Mutating a nanobody against an actinomycete DF family protein

The target was a DF family (seleno)protein from Actinomycetes, possibly a single domain of it, and the binder was a 118-residue nanobody.

Target sequence: MLIQVVYFEGCPNWQITHRRLLTALEATGHAGVTVDLVAVGSPEAAAAAGFAGSPTVLVDGRDLFPDAAPVTELACRVYRSPQGLSGSPSPEVLVAALNDLPTAV

Starting nanobody: QVQLVESGGGLVQPGGSLRLSCAASGFTFSSYHFNWYRQVPGQGLEWVTSIHTDGKTYYADSVKGRFTVSRDNPKSTVSLQMNSLKPEDTGVYYCMANNLDDDGEEHWGQGTQVTVSS

Co-folded model of the target and the binder:
Amino acid sequence: MLIQVVYFEGCPNWQITHRRLLTALEATGHAGVTVDLVAVGSPEAAAAAGFAGSPTVLVDGRDLFPDAAPVTELACRVYRSPQGLSGSPSPEVLVAALNDLPTAV
Amino acid sequence: QVQLVESGGGLVQPGGSLRLSCAASGFTFSSYHFNWYRQVPGQGLEWVTSIHTDGKTYYADSVKGRFTVSRDNPKSTVSLQMNSLKPEDTGVYYCMANNLDDDGEEHWGQGTQVTVSS
Repeated sequence: MLIQVVYFEGCPNWQITHRRLLTALEATGHAGVTVDLVAVGSPEAAAAAGFAGSPTVLVDGRDLFPDAAPVTELACRVYRSPQGLSGSPSPEVLVAALNDLPTAV
Repeated sequence: QVQLVESGGGLVQPGGSLRLSCAASGFTFSSYHFNWYRQVPGQGLEWVTSIHTDGKTYYADSVKGRFTVSRDNPKSTVSLQMNSLKPEDTGVYYCMANNLDDDGEEHWGQGTQVTVSS
């Protein structure tokens, strides 16, 4: 399982997303899974990286949140949380999404 | 108590200008990035622009060259100068402040309506 945080420098929420993701991986039985940080600086790089706004969380190349549409523009992403809209996925949303993943065999 | 209050919205003709303001209180203003988002009728919330703590600015492609974001740390205000307004700029504009050093805490204003119509 390969997990990536794809981000653009204009939306610095990737740092909190990375911290929350590491905590959620431990809480969901995925401790020791590698998380790669991928900066994109152009529409071409964004398209190649599977970007859907910054930050994007990919699991084996697929967006963890499948309601997202691809975004080649360097732009900030909006996430829904129990408290409302946010620039980062909440810890609760990350845990729920990771628990829906198949367990490694 | 943290507060963000947007102002300066209104009705304007295509090609017109508006200046939005976001007044902030209850936190150390200079430690926060500031962002403008808009809720477009029939669409979701979309990012418009950001201004970072170091003063660097970033814009969505749809507003580049027309919108200018600025911050005034002594006055605890962020401004959005909107020029050459188009009907597609119509929406509710929200100011958002975020800090990388806390637990991802975000502060959102209640929004100000911008309507671009002939």

The target site combined loop residues F8 to G10, E73 to V78, Q83 and L85 to S88 with helical residues including P12, N13, I16, R19 and R20. Numbering runs sequentially along each chain, with no antibody scheme applied. All structures and binding effects here were computed, and none was tested experimentally. Each variant was made from the best design so far, the parent sequence, and compared with it. Mutations always refer to the nanobody.

1. The first variant combined S50->P in CDR2 with N98->G and L100->V in CDR3. S50 had grazed target G10 and C76, N98 had hydrogen-bonded to target N13, and L100 had packed against target P12. Predicted binding was greatly diminished. P50 reached P12, but G98 made no lasting contact and V100 shifted to target Q15. Trimming the CDR3 side chains may have loosened the loop's hold on the helix.

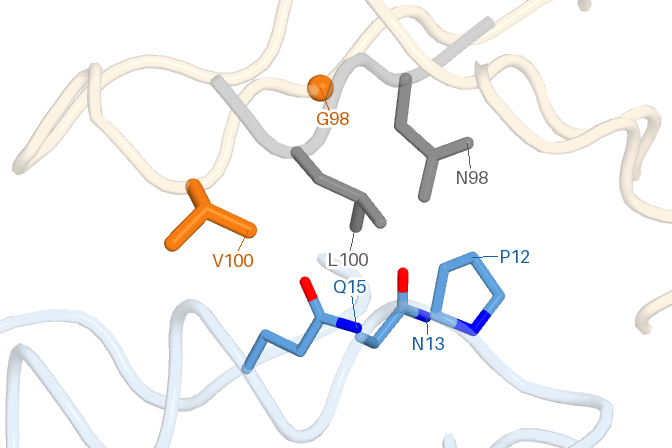
L100->V and N98->G near target P12, N13 and Q15, with old side chains gray, new ones orange and target residues blue. Throughout, dashed lines are the polar contacts of just the one model drawn; some don't hold up in repeat predictions, and the text doesn't count them.

2. Next came Y58->M, N98->A and L100->M. Y58, in CDR2, had lain against target F8, E9 and G10, while N98 and L100 had held target N13 and P12. With these mutations, the binder was predicted to rank far below the parent sequence. No reliable pose emerged, so the contacts could not explain why.

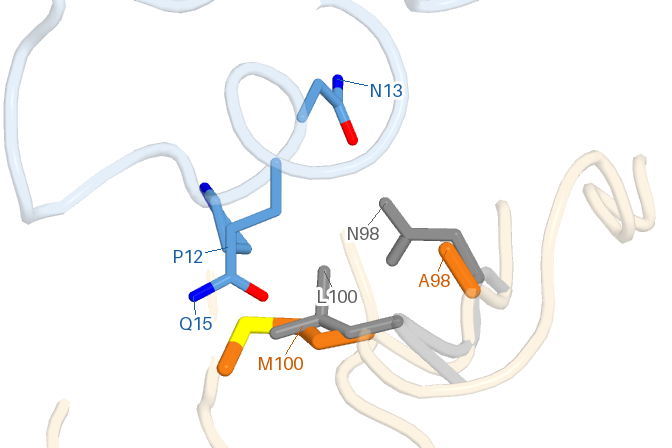
L100->M and N98->A beside target P12, N13 and Q15.

3. S50->N, Y58->M and N98->I replaced a serine that brushed target G10 and C76, the tyrosine on target F8 to G10, and the asparagine bonded to target N13. This variant's modeled binding was weaker than the parent's. N50 hydrogen-bonded to the G10 backbone and I98 packed on target I16, but M58 touched only E9, and binder H52 stopped packing on target G10 and P12. Thinner CDR2 packing plausibly outweighed the gains.

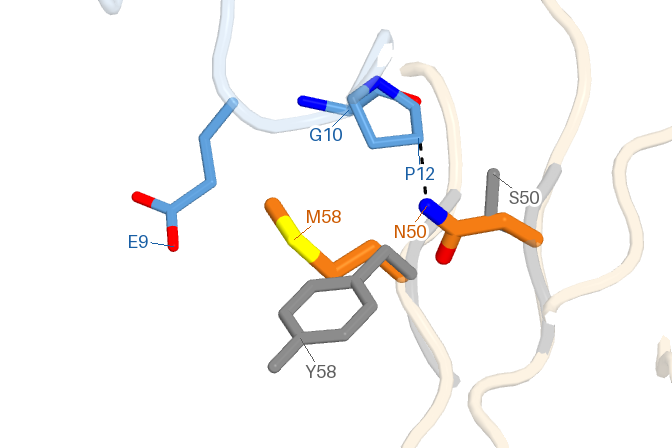
Y58->M and S50->N near target E9, G10 and P12, with the old binder laid onto the new pose.

4. Y58->R and L100->V altered the residues covering target F8 to G10 and P12, while G104->S added a side chain where CDR3 skimmed target I16 and R20. The computed verdict was sharply reduced binding, with no dependable pose. Losing the ring and shortening the leucine were both possible causes, but could not be separated.

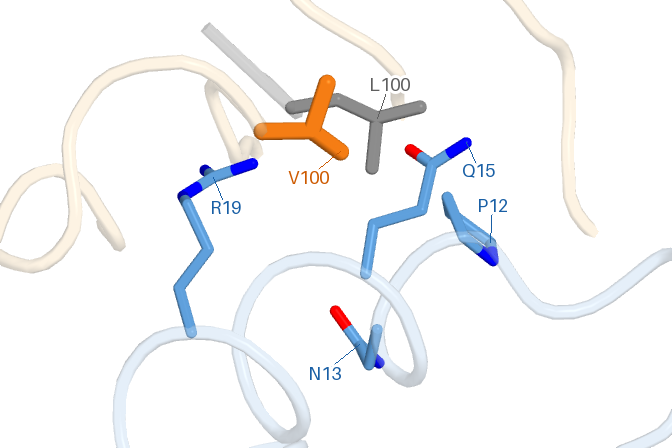
L100->V with target P12, N13, Q15 and R19.

5. H52->L was paired with D102->V. H52 in CDR2 had hydrogen-bonded to the target G10 backbone and packed on G10 and P12, and the backbone of D102 in CDR3 had bonded to target R19. The binder was expected to bind worse. L52 kept only the P12 packing, V102 had no stable contact, and binder D103 lost its backbone bond to target R20. Hydrophobic replacements seemed a poor trade for these polar links.

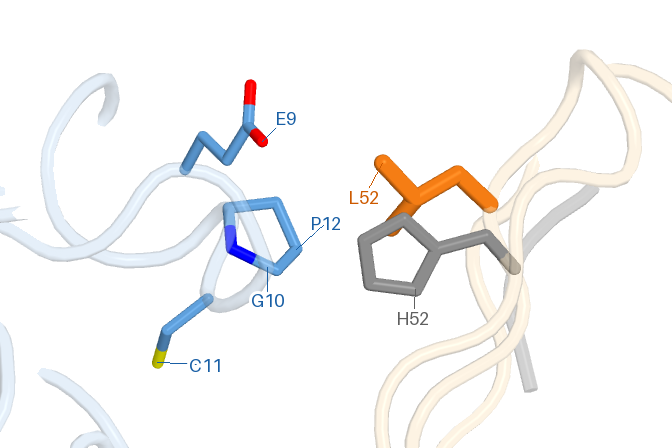
H52->L beside target E9, G10, C11 and P12.

6. H52->F, Y58->M and L100->N changed the residues that held the target's F8 to P12 stretch. Predicted binding fell steeply, and the complex could not be placed with confidence. Phenylalanine lacks histidine's hydrogen-bonding nitrogens and asparagine lacks leucine's nonpolar surface, though neither could be singled out.

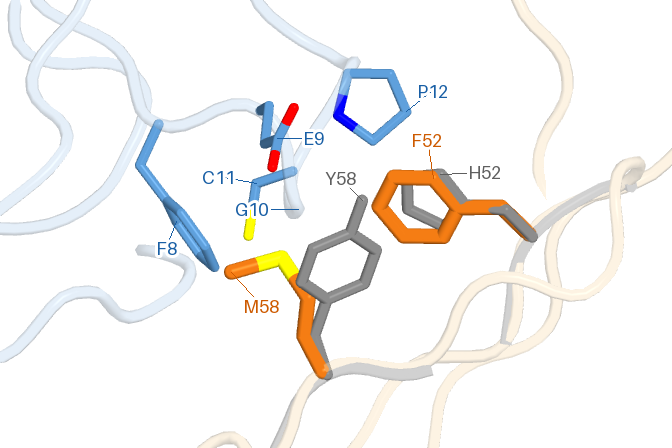
Y58->M and H52->F near target F8 to P12, with the variant laid onto the earlier design's pose.

7. H33->L and H52->W replaced the CDR1 histidine resting on target P12 and the CDR2 histidine gripping target G10 and P12. With this pair, the binder likely ranked below the parent sequence. Yet L33 still packed on P12, and W52 kept the packing and the backbone hydrogen bond. The contacts did not account for the drop.

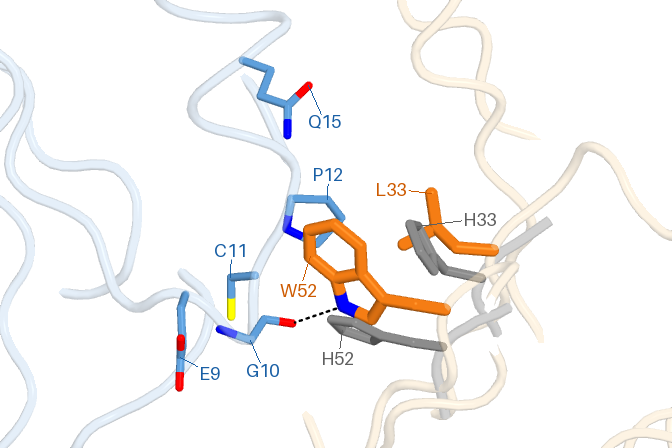
H52->W and H33->L around target E9 to P12 and Q15.

8. D102->E, D103->N and E106->K all lay in CDR3. The aspartates had bonded through their backbones to target R19 and R20, and E106 had hydrogen-bonded to target S86 and the G87 backbone. Modeled binding was much weaker than the parent's, without a credible pose. Making the loop less negative may have been unfavorable next to the target's arginines.

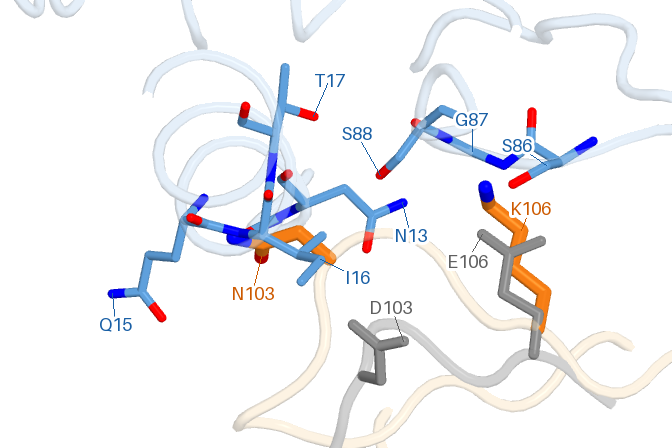
E106->K and D103->N near target P12, N13, I16 and S86 to S88, with the variant laid onto the earlier design's pose.

9. This variant carried H52->W, T53->E and E106->R. H52 had held target G10 and P12, its neighbor T53 had no regular partner, and E106 had engaged target S86 and G87. The prediction was heavily reduced binding, and no trustworthy pose was found. A long cation at 106 was a suspect shared with variant 8, although H52->W had also appeared in a weaker design.

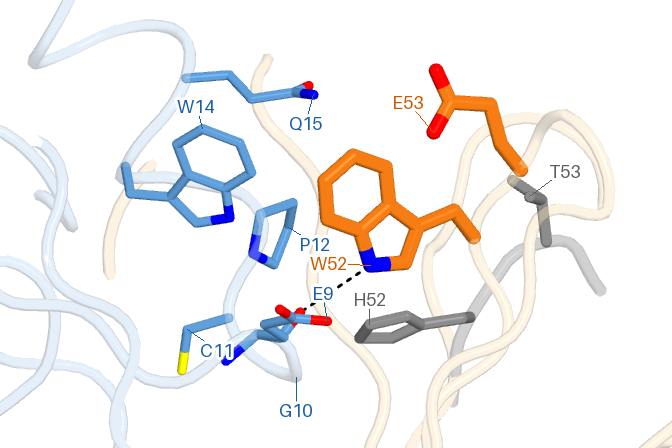
H52->W and T53->E near target E9 to P12, W14 and Q15.

10. H33->L, Y58->I and G104->L put aliphatic side chains in place of the histidine on target P12, the tyrosine on target F8 to G10, and the glycine near target I16 and R20. The binder was expected to bind far worse, and its placement was uncertain. Branched isoleucine may have been unable to cover the loop as a flat ring did.

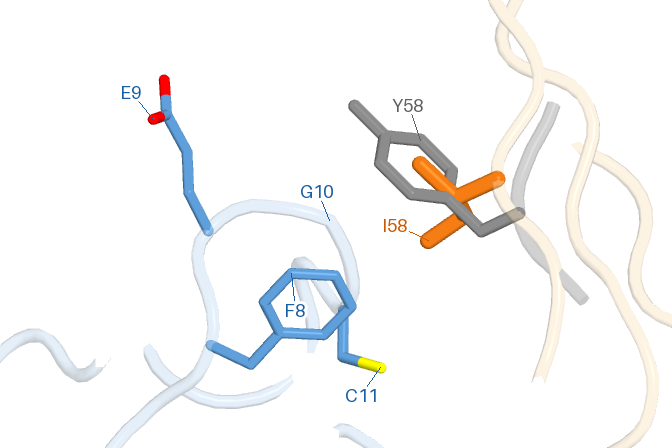
Y58->I beside target F8, E9, G10 and C11.

11. N98->I and E106->P removed the CDR3 side chains that had hydrogen-bonded to target N13 and to target S86 and G87. Predicted binding was enhanced, and this became the parent sequence. I98 only brushed target P12 and N13, P106 packed on S86, and binder E105 gained a salt bridge to target R20. Framework L45 and D61 lost contacts with target V78 and E73, respectively. Proline may have stiffened CDR3 usefully, but neither mutation was tested alone. The old hydrogen bonds were apparently dispensable.

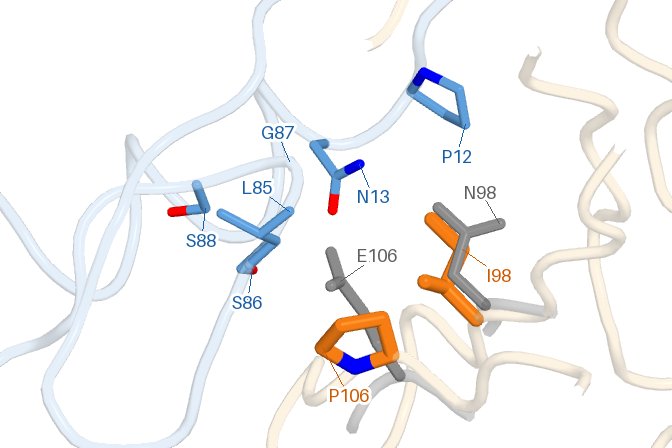
E106->P and N98->I with target P12, N13 and L85 to S88.

12. S50->I, I98->F and D101->T came next. S50 had lightly touched target G10 and C76, I98 had grazed target P12 and N13, and D101 in CDR3 had no steady partner. The binder was predicted to rank above the parent sequence, and all three mutations were carried forward. F98 packed against P12 and N13, and framework Y37 gained a hydrogen bond to the C76 backbone. I50 remained marginal and T101 unengaged, so the ring filling space along the helix was the likeliest explanation, though not an isolated one.

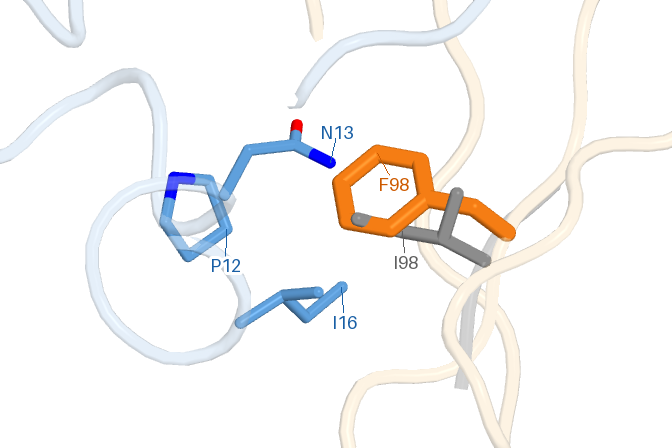
I98->F beside target P12, N13 and I16.

13. H33->Y and P106->T changed residues packed on target P12 and S86, respectively. Modeled binding was about on par with the parent's, so the parent stayed. Y33 kept the P12 contact, although binder H52 lost its own, and T106 both packed on and hydrogen-bonded to S86. Position 106 seemed to accept a compact neutral residue without strictly needing proline.

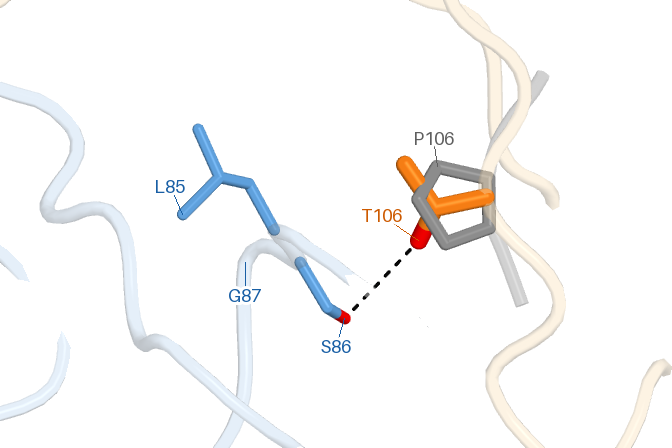
P106->T next to target L85, S86 and G87.

14. I50->Y, L100->E and E105->L were combined. In this parent, I50 skimmed target G10 and P12, and E105 only grazed target R20 and Q83. L100 packed on target P12 and I16, with a backbone bond to target R19. The computed verdict was greatly reduced binding, with no reliable pose. A carboxylate against a nonpolar patch could have been costly, as could a bulky ring at 50.

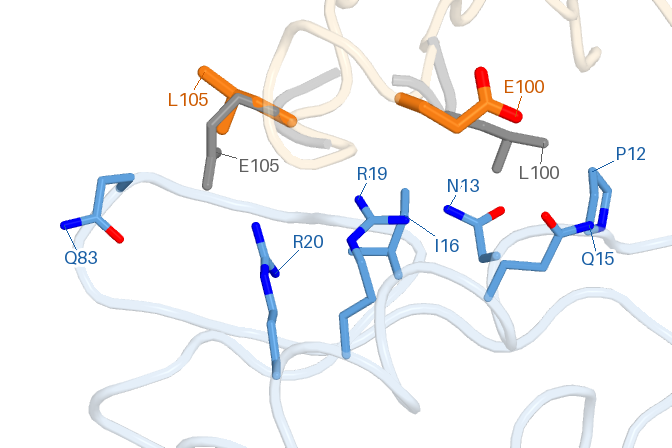
L100->E and E105->L near target P12, I16, R19, R20 and Q83, with the variant laid onto the earlier design's pose.

15. H33->Y was combined with N99->S in CDR3. H33 had rested on target P12, and N99 had just reached target I16. The binder was expected to bind about the same, and the parent was retained. Y33 and S99 made much the same contacts as their predecessors, while binder H52 again stopped packing on P12. The tyrosine may have simply taken over some of that surface.

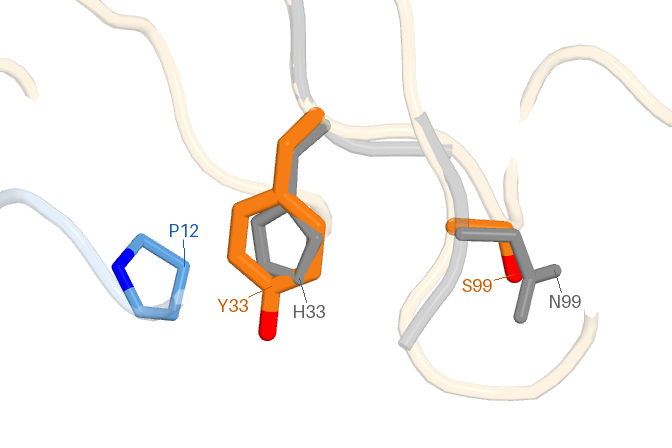
H33->Y and N99->S with target P12.

16. H33->W and F98->Q replaced rings that had packed on target P12 and, for F98, target N13 too. Predicted binding was diminished. W33 reached P12 and target I16, and Q98 hydrogen-bonded to N13, but binder L100 lost P12 and binder Y37 lost its bond to target C76. The hydrogen bond may not have repaid the lost phenylalanine packing, or tryptophan may have crowded L100.

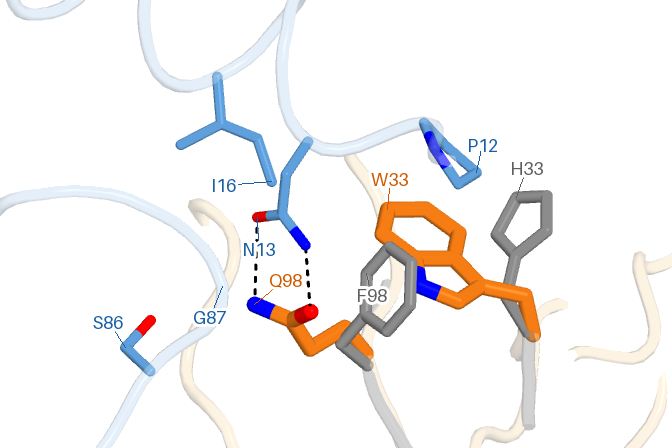
F98->Q and H33->W near target P12, N13, I16, S86 and G87.

17. N35->Y in CDR1 was joined by N99->S and G104->S. All the old residues had made only glancing contacts: N35 with target C76, N99 with target I16, and G104 with target I16, R20 and S86. The binder was predicted to rank above the parent sequence and replaced it. Y35 hydrogen-bonded to target N13 and packed on N13 and C76. The S104 backbone bonded to R20 as binder D103 let go, and S99 made no lasting contact. Binder F98 moved off target P12 and onto I16 and G87. Tyrosine bridging helix and loop was the most plausible gain, though the serines may have contributed.

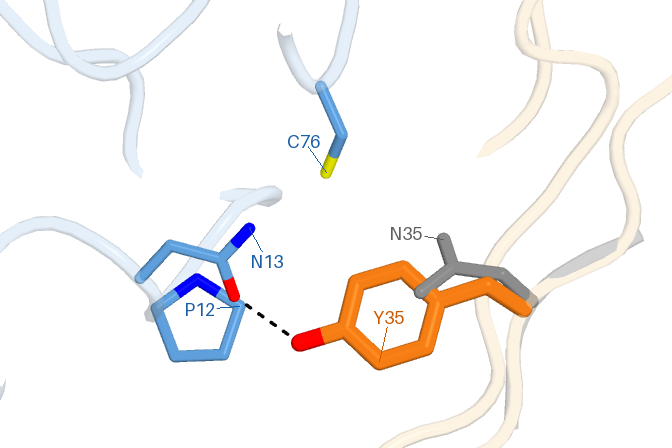
N35->Y with target P12, N13 and C76.

Variant 17 was the best design overall, with a confidently modeled interface and far better predicted binding than the start. It carried N35->Y, S50->I, N98->F, N99->S, D101->T, G104->S and E106->P.

Final nanobody: QVQLVESGGGLVQPGGSLRLSCAASGFTFSSYHFYWYRQVPGQGLEWVTIIHTDGKTYYADSVKGRFTVSRDNPKSTVSLQMNSLKPEDTGVYYCMAFSLTDDSEPHWGQGTQVTVSS

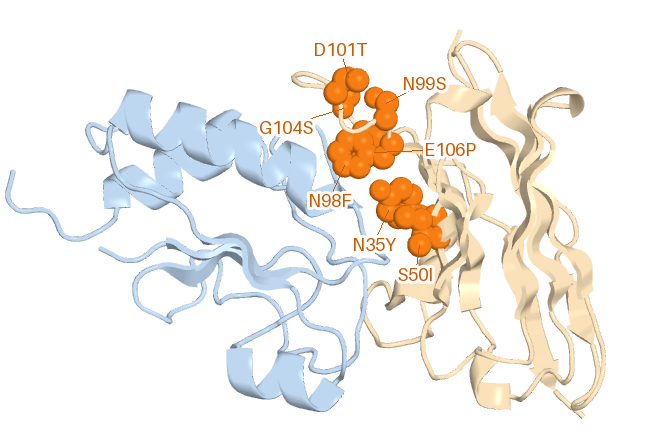
The final complex, with the target pale blue, the binder pale orange and side chains that differ from the start as orange spheres.

Taken together, the predictions favored nonpolar and aromatic packing around target P12, N13 and I16, supplied by binder F98, L100 and Y35, with histidine or tyrosine at 33. They favored keeping binder H52, which bonded to the target G10 backbone, and Y58 over target E9 and G10. Framework Y37, W47 and W108 covered the target's L74 to V78 loop, F8 and L85 in the final model, but were never varied. CDR3 seemed best with a compact neutral residue at 106 against target S86, an acidic D102 facing target R19, and a backbone bond from S104 to target R20.

The predictions disfavored every variant that replaced binder H52, Y58 or L100, as well as those with lysine or arginine at 106, leucine or tryptophan at 33, or glycine, alanine or glutamine at 98. Because mutations always came in groups, these patterns were firmer evidence about combinations than about any single substitution.